# Minibinder design against a bacterial HEPN domain protein

An arginine sat between a glutamate and a glutamine on the surface of the target, a bacterial HEPN domain-containing protein. The site ran from these residues to a second helical stretch, where acidic side chains surrounded a leucine and an isoleucine. A 76-residue minibinder lay across both patches.

Target sequence: MIKNPELVVRHWLEQSKEDLLSAKALLNAHRYTWCAFICQQTLEKCLKAIYVKEKKSIPPYIHKLERLCQILEIDLPNDLLESLIEIDKYYIASRYPSYVEKLNIKKLDQAKKLFSKTEEIYQWLIKKLN

Starting binder: NMKYRRAIRILKRAHRIVFRALTKVEKRIDKLEKSGDNVEELAAAQAIKEILDMIWDILSAYLLKQLRKLNKAERQ

The predicted pose of the binder on its target:
């Protein structure tokens, strides 16, 4: 059991919000693939905040967003689930820099779309915390 | 649109089966790592986890394809 779960929840949410701001900054700097990596991190941390709120314990060492949703019994609408699975691709690339070239996002429109989908899921998840 | 919804239901069920298997194997790996007693059993559990992770990724790819088809059809 975590000693002060509410403080830990706030900490995870603050880190998630910082990542969302960083993803926007990377998008504006034309660092599209890195924007995508940080989008995945944003949602992972948000889901881990929900985990601490519900379970009052240290989140598991799981990085896949779909798996975290299943642990938390979060049932996303199908349009957001599609977006979540797309974003989930960018977890592996962030662990293995050589994968960056294989997942290359060269177009602003693709990166903007991915970021917008991330914001949608983020807002949906934040509502579940309230 | 019914065929896409049926495929999605089947794939979500398959995902849940793999999720339960991953949960069991990951708990087993955690116990084996903490005890340090059985290197061969740990290696076998890690290999099983790698196979389950691959199956999970394959199921995710098929689920994404069906979700794209369903969501596109529902926008029309």
């Amino acid at each position: 059991m975590i000693k002060n779960p509410e403080l830990v929840v706030r900490h995870w949410l603050e880190q998630s919000k910082e990542d969302l701001l960083s993803a926007k900054a990377l998008l504006n700097a034309h660092r599209y693939t890195w924007c995508a990596f940080i989008c995945q991190q944003t949602l992972e941390k948000c889901l881990k905040a929900i985990y601490v709120k519900e379970k009052k314990s240290i989140p598991p060492y799981i990085h896949k967003l779909e798996r975290l949703c299943q642990i938390l019994e979060i049932d996303l609408p199908n349009d957001l689930l599609e977006s979540l699975i797309e974003i989930d691709k960018y977890y592996i690339a962030s662990r293995y820099p050589s994968y960056v070239e294989k997942l290359n996002i060269k177009k602003l429109d693709q990166a903007k779309k991915l970021f917008s989908k991330t914001e949608e899921i983020y807002q949906w998840l934040i509502k579940k915390l309230n | 649109n019914m065929k896409y919804r049926r495929a999605i239901r089947i794939l979500k069920r398959a995902h849940r089966i793999v999720f339960r298997a991953l949960t069991k194997v990951e708990k087993r790996i955690d116990k084996l790592e903490k005890s340090g007693d059985n290197v061969e059993e740990l290696a076998a559990a890690q290999a099983i986890k790698e196979i389950l992770d691959m199956i999970w990724d394959i199921l995710s790819a098929y689920l994404l394809k069906q979700l794209r088809k369903l969501n596109k059809a529902e926008r029309q």

All structures and binding outcomes here were estimated by computation, and none was measured. Each variant was built on the parent, the best design up to that point, and compared with it.

At the start, binder F19, L22, E26 and W56 gathered around target R67 and its neighbours. Further along binder helix 2, L63, L64, L67, R68 and N71 faced the target stretch from N78 to E86.

## Helix 2 across both patches

Variant 1 changed S to M at position 60 and L to F at position 67. Binder S60 had hydrogen-bonded to target E66, and binder L67 had rested against target N78, L81 and E82. With these mutations, the predicted verdict for binding was impairment. No reliable pose emerged. Both replacements were bulkier and may have crowded the interface, though their effects could not be separated.

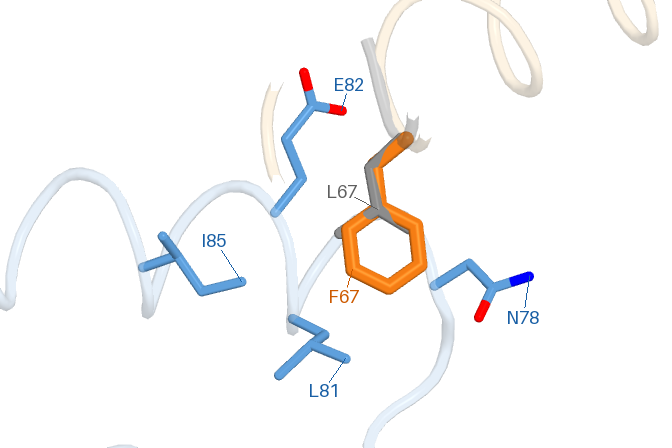
L to F at binder position 67 beside target N78, L81, E82 and I85, with the old side chain gray, the new one orange and target residues blue. Here and below, any dashes link polar atoms that lie close in one sampled model; the text follows the consensus of the predictions, so the two can differ.

## The surroundings of target E66 and R67

Variant 2 changed H to Q at position 15 and I to V at position 17. H15 had only grazed target E66 and Q70, and I17 had no stable contact. The pair was a large predicted gain for binding and was kept. Q15 hydrogen-bonded to target E66, while V17 stayed off the target. Target R67 swapped its salt bridge from binder E26 to D53, and binder K49 came near it. The flexible amide of glutamine plausibly reached the carboxylate better than the histidine ring had.

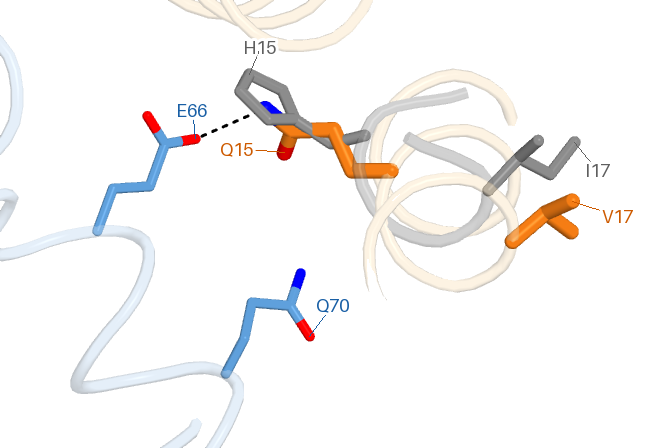
H to Q at binder position 15 and I to V at position 17, with target E66 and Q70.

Variant 3 changed E to D at position 26 and I to T at position 48, neither of which had a lasting target contact in the parent. The binder bearing them was predicted to stick better, and it became the parent. Neither new residue engaged the target steadily, so the contacts left the gain unexplained.

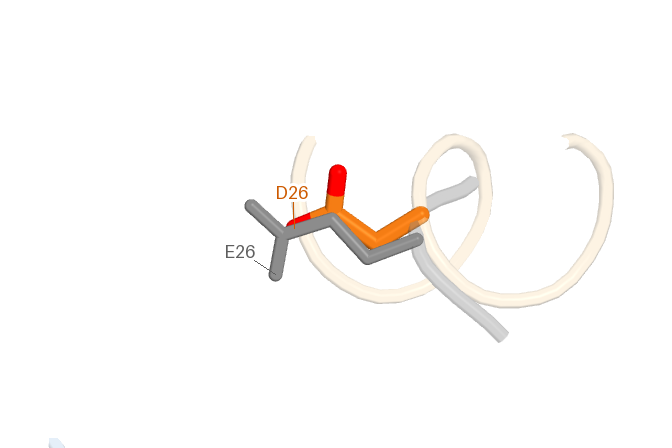
E to D at binder position 26, with no target residue near enough to draw.

Variant 4 changed F to M at position 19 and K to A at position 24. F19 had leaned on target Q70 and I71, while K24 had no regular partner. The computed verdict was improvement, and both mutations were carried forward. M19 lay against target R67 and I71, A24 remained uninvolved, and binder D57 lost its salt bridge to target K64. Methionine may have fitted along the arginine's hydrocarbon stem in this setting, but its contribution was not isolated.

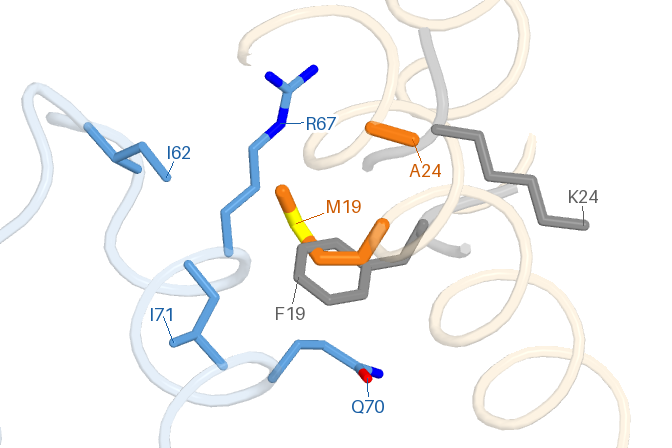
F to M at binder position 19 and K to A at position 24, with target I62, R67, Q70 and I71.

Variant 5 changed T to N at position 23 and W to S at position 56. T23 had made no steady contact, whereas W56 had covered target E66, R67 and Q70. This was a predicted gain for binding and gave the next parent. N23 hydrogen-bonded to target R67 and Q70, and S56 to target K64. Binder M19 left target I71 and added E66 and Q70, and the bridge from binder D53 to target R67 disappeared. Removing the large ring probably let helix 1 settle onto this polar patch.

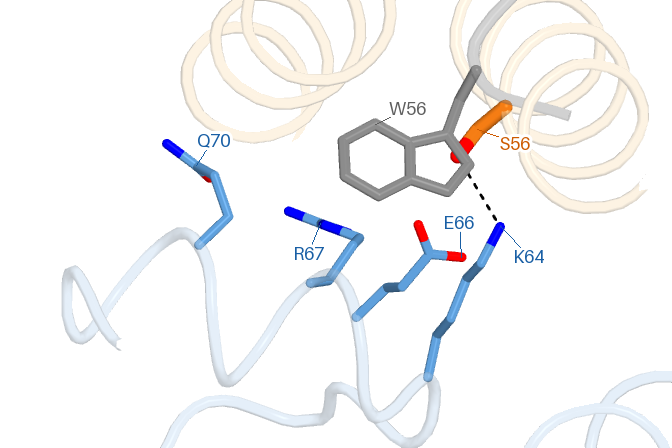
W to S at binder position 56, with target K64, E66, R67 and Q70.

## Target R67 and the stretch from N78 to E82

Variant 6 changed L to E at position 22 and L to A at position 67. Binder L22 had lain against target R67, and binder L67 against target N78, L81 and E82. The binder bearing both was predicted to stick far worse and was dropped. It had no dependable pose. Losing a leucine at each patch likely removed too much nonpolar contact, even with a glutamate placed near the arginine.

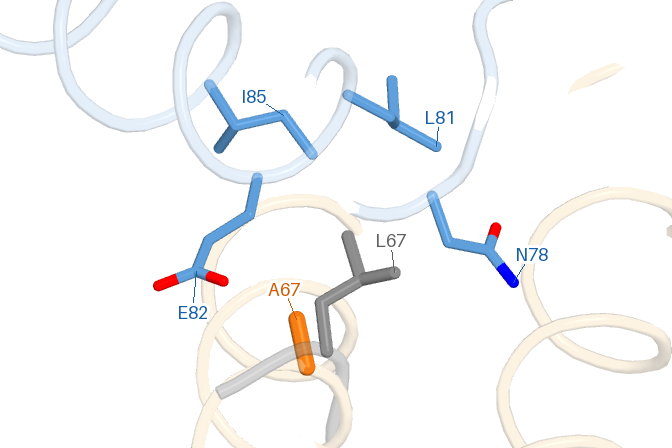
L to A at binder position 67, laid onto the parent's pose, with target N78, L81, E82 and I85.

Variant 7 changed K to M at position 49 and N to D at position 71. K49 had sat near the similarly charged target R67, and N71 had touched target D79 and hydrogen-bonded to E82. The modelled verdict was severe impairment, so the parent stayed. M49 made no steady contact, and D71 put a negative charge beside target E82. Trading a hydrogen-bond donor for a repelling carboxylate probably outweighed any relief at position 49.

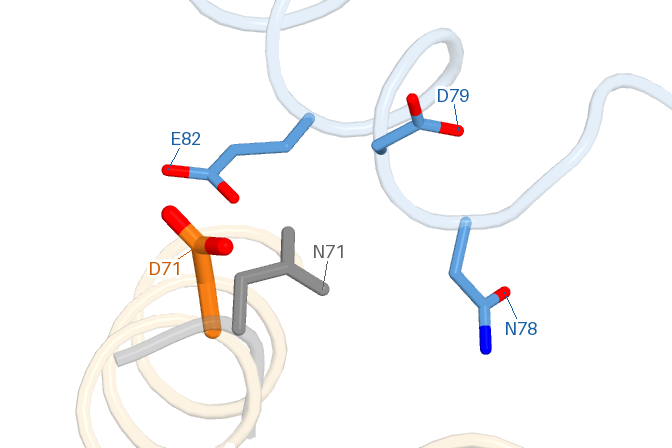
N to D at binder position 71, with target N78, D79 and E82.

Variant 8 changed D to K at position 26 and K to Y at position 49. In this parent D26 had formed a salt bridge with target R67, with K49 close to the same arginine. The pair was a large predicted loss for binding and was discarded. Y49 hydrogen-bonded to target R67, but K26 found no partner and binder S56 let go of target K64. The new bond apparently could not make up for reversing the charge at position 26.

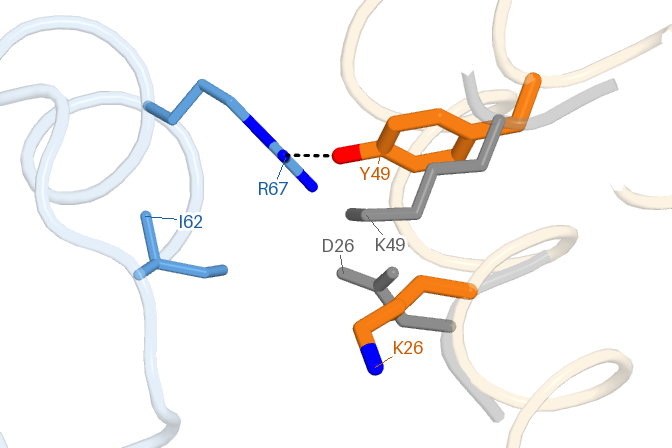
K to Y at binder position 49 and D to K at position 26, with target I62 and R67.

## The face around target I85

Variant 9 changed L to M at position 63 and L to Y at position 64. Both leucines had contacted target I85, and binder L64 had also touched target E82. The binder bearing them was predicted to stick worse than the parent and was set aside. Both new residues kept those contacts, and Y64 added target E86, while binder S56 lost its backbone hydrogen bond to target K64. The contacts gave no clear reason, though leucine's compact shape may have fitted better.

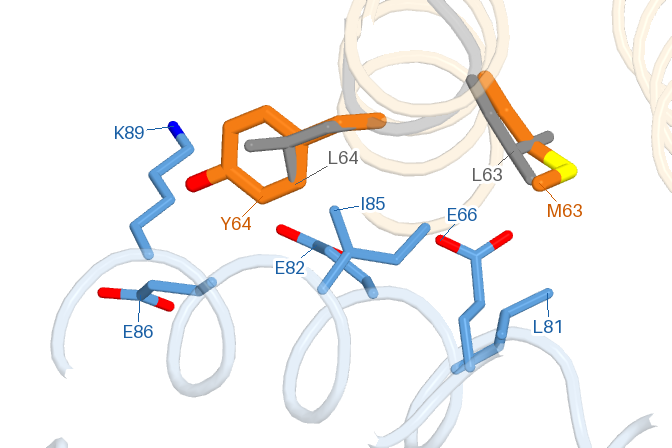
L to Y at binder position 64 and L to M at position 63, with target E66, L81, E82, I85, E86 and K89.

Variant 10 changed Q to L at position 15, D to E at position 53 and L to K at position 64. Q15 had hydrogen-bonded to target E66, D53 had brushed target R95, and L64 had met target E82 and I85. The predicted verdict was impairment, and none was kept. L15 could not form the hydrogen bond, and E53 still only brushed target R95. The new lysine bridged to target E86 but approached target K89, which may have cancelled the benefit. Binder S56 and S60 also lost their bonds to target K64.

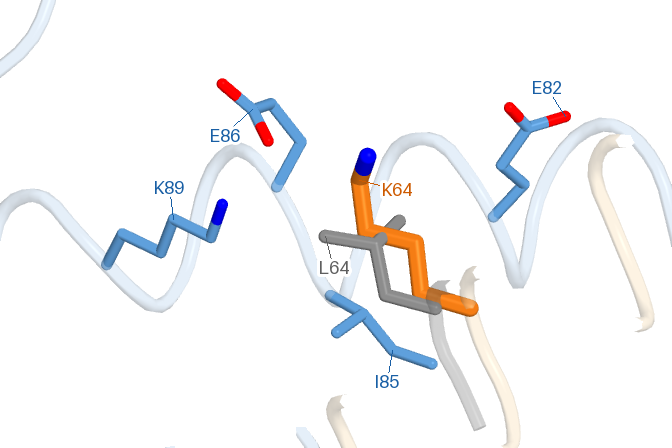
L to K at binder position 64, with target E82, I85, E86 and K89.

## Helix 1 and the polar patches

Variant 11 changed I to V at position 8, M to F at position 19 and D to E at position 53. I8 and D53 had skimmed target N78 and R95 respectively, and M19 had covered target E66, R67 and Q70. The set was a predicted gain for binding and became the parent. V8 remained marginal and E53 had no stable contact. F19 kept methionine's contacts and reached target K64, which binder S56 released, and binder K49 no longer lay near target R67. With W56 gone, the ring may have had room it lacked earlier, although the other mutations could have contributed.

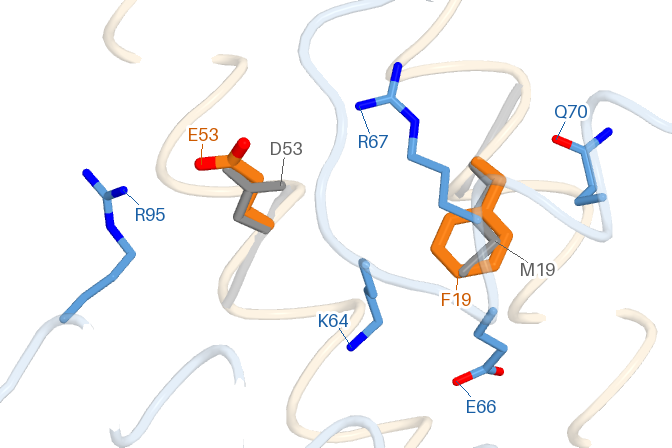
M to F at binder position 19 and D to E at position 53, with target K64, E66, R67, Q70 and R95.

Variant 12 changed Q to I at position 15 and N to E at position 71. Q15 had bonded to target E66, and N71 had touched target D79 and bonded to E82 and the N78 backbone. The binder bearing these was predicted to stick worse and was not retained. I15 hardly reached target E66, and E71 faced the like charge of target E82. New salt bridges from binder E53 and R68 to target R95 and E86, respectively, seemingly did not compensate for the lost amides.

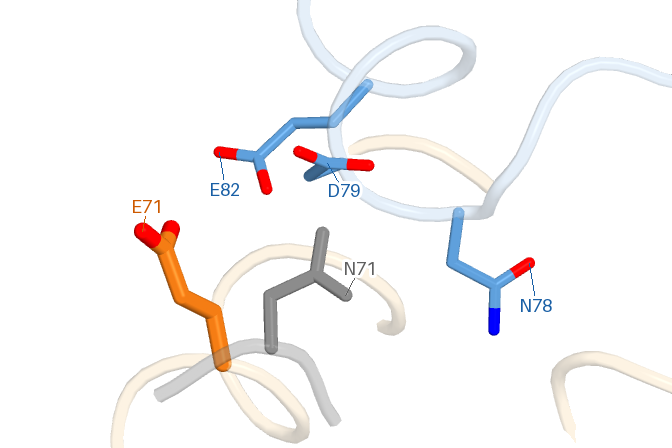
N to E at binder position 71, with target N78, D79 and E82.

Variant 13 changed Q to K at position 15, F to N at position 19 and K to E at position 31. Q15 had bonded to target E66, F19 had spanned target K64, E66, R67 and Q70, and K31 had no steady partner. The computed verdict was impairment, leaving the parent in place. K15 formed a salt bridge with target E66 and E31 stayed clear, but N19 touched only target Q70. The shrunken contact at position 19 was a likely cause.

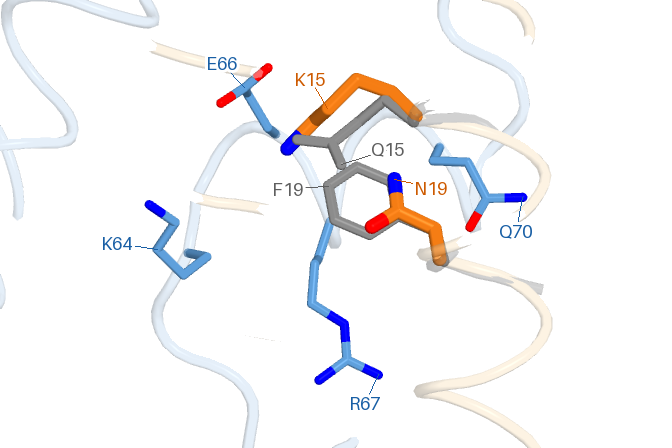
F to N at binder position 19 and Q to K at position 15, with target K64, E66, R67 and Q70.

## Nonpolar contacts on both helices

Variant 14 changed F to A at position 19, L to E at position 63 and L to F at position 70. F19 had covered the patch around target R67, L63 had pressed on target I85, and L70 had grazed target N78. Together they were a large predicted loss for binding and were dropped. No trustworthy pose was found. Removing the ring and setting a charge against the isoleucine could each have destabilised the interface.

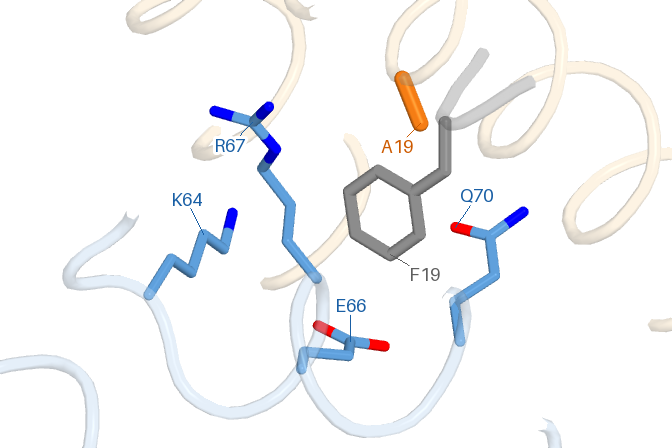
F to A at binder position 19, with target K64, E66, R67 and Q70.

Variant 15 changed L to D at position 22 and L to E at position 64. The leucines had rested on target R67 and on target E82 and I85, respectively. The binder bearing both acids was predicted to stick far worse and was discarded. D22 bridged to target R67 and E64 to target K89, but binder Q15 lost its hydrogen bond to target E66. Exposed salt bridges compete with water, and these probably repaid little of the lost hydrophobic packing.

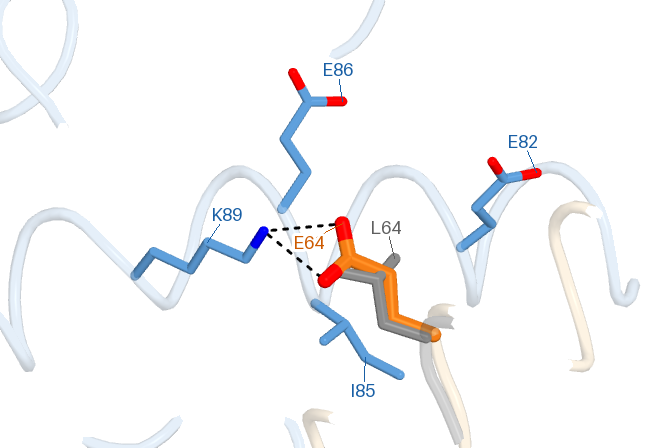
L to E at binder position 64, with target E82, I85, E86 and K89.

Variant 16 changed Q to E at position 15 and F to M at position 19. Q15 had bonded to target E66, and F19 had spanned target K64, E66, R67 and Q70. The predicted verdict was impairment, and the parent stood. E15 set a negative charge beside target E66, while M19 kept the ring's contacts except target K64. Since methionine had served in earlier parents, charge repulsion was the likelier cause.

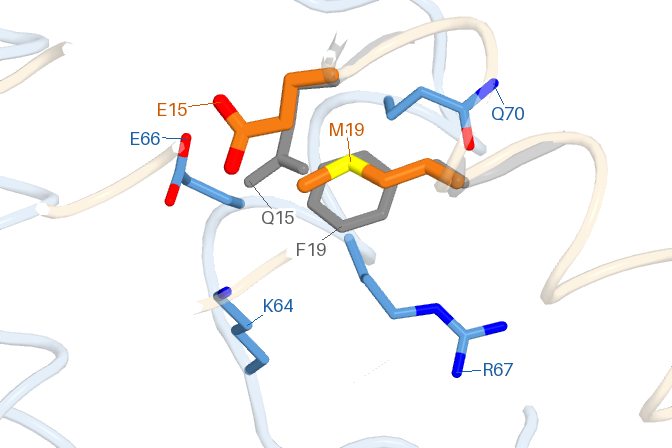
F to M at binder position 19 and Q to E at position 15, with target K64, E66, R67 and Q70.

## The interface as a whole

Variant 11 was the best design overall, with a confidently modelled interface and far better predicted binding than the start. It carried V8, Q15, V17, N23, A24, D26, T48, E53 and S56, with the original F19 restored.

Final binder: NMKYRRAVRILKRAQRVVFRALNAVDKRIDKLEKSGDNVEELAAAQATKEILEMISDILSAYLLKQLRKLNKAERQ

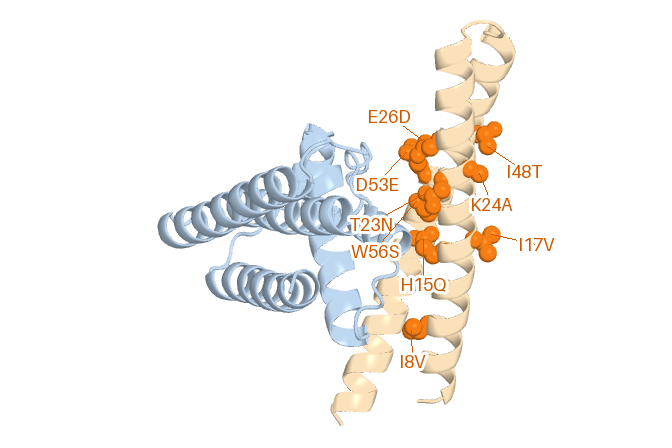
The final complex, with the target pale blue, the binder pale orange and side chains that differ from the start as orange spheres.

Every variant combined mutations, so preferences at single positions remained inferences. Around target E66, R67 and Q70, the predictions favored a large nonpolar residue at binder position 19, either F or M, with leucine at 22. They favored amides at 15 and 23 for hydrogen bonding, an acid at 26 for target R67, and small serines at 56 and 60. Binder D57 and S60 held target K64 in the final model.

Along target N78 to I85, the predictions favored leucines at binder positions 63, 64 and 67, and a neutral asparagine at 71 to bond with target E82 and the N78 backbone. They disfavored acids at binder positions 15 and 71, which faced target glutamates, as well as a small residue at 19 and charges in place of the interface leucines, even where a salt bridge formed.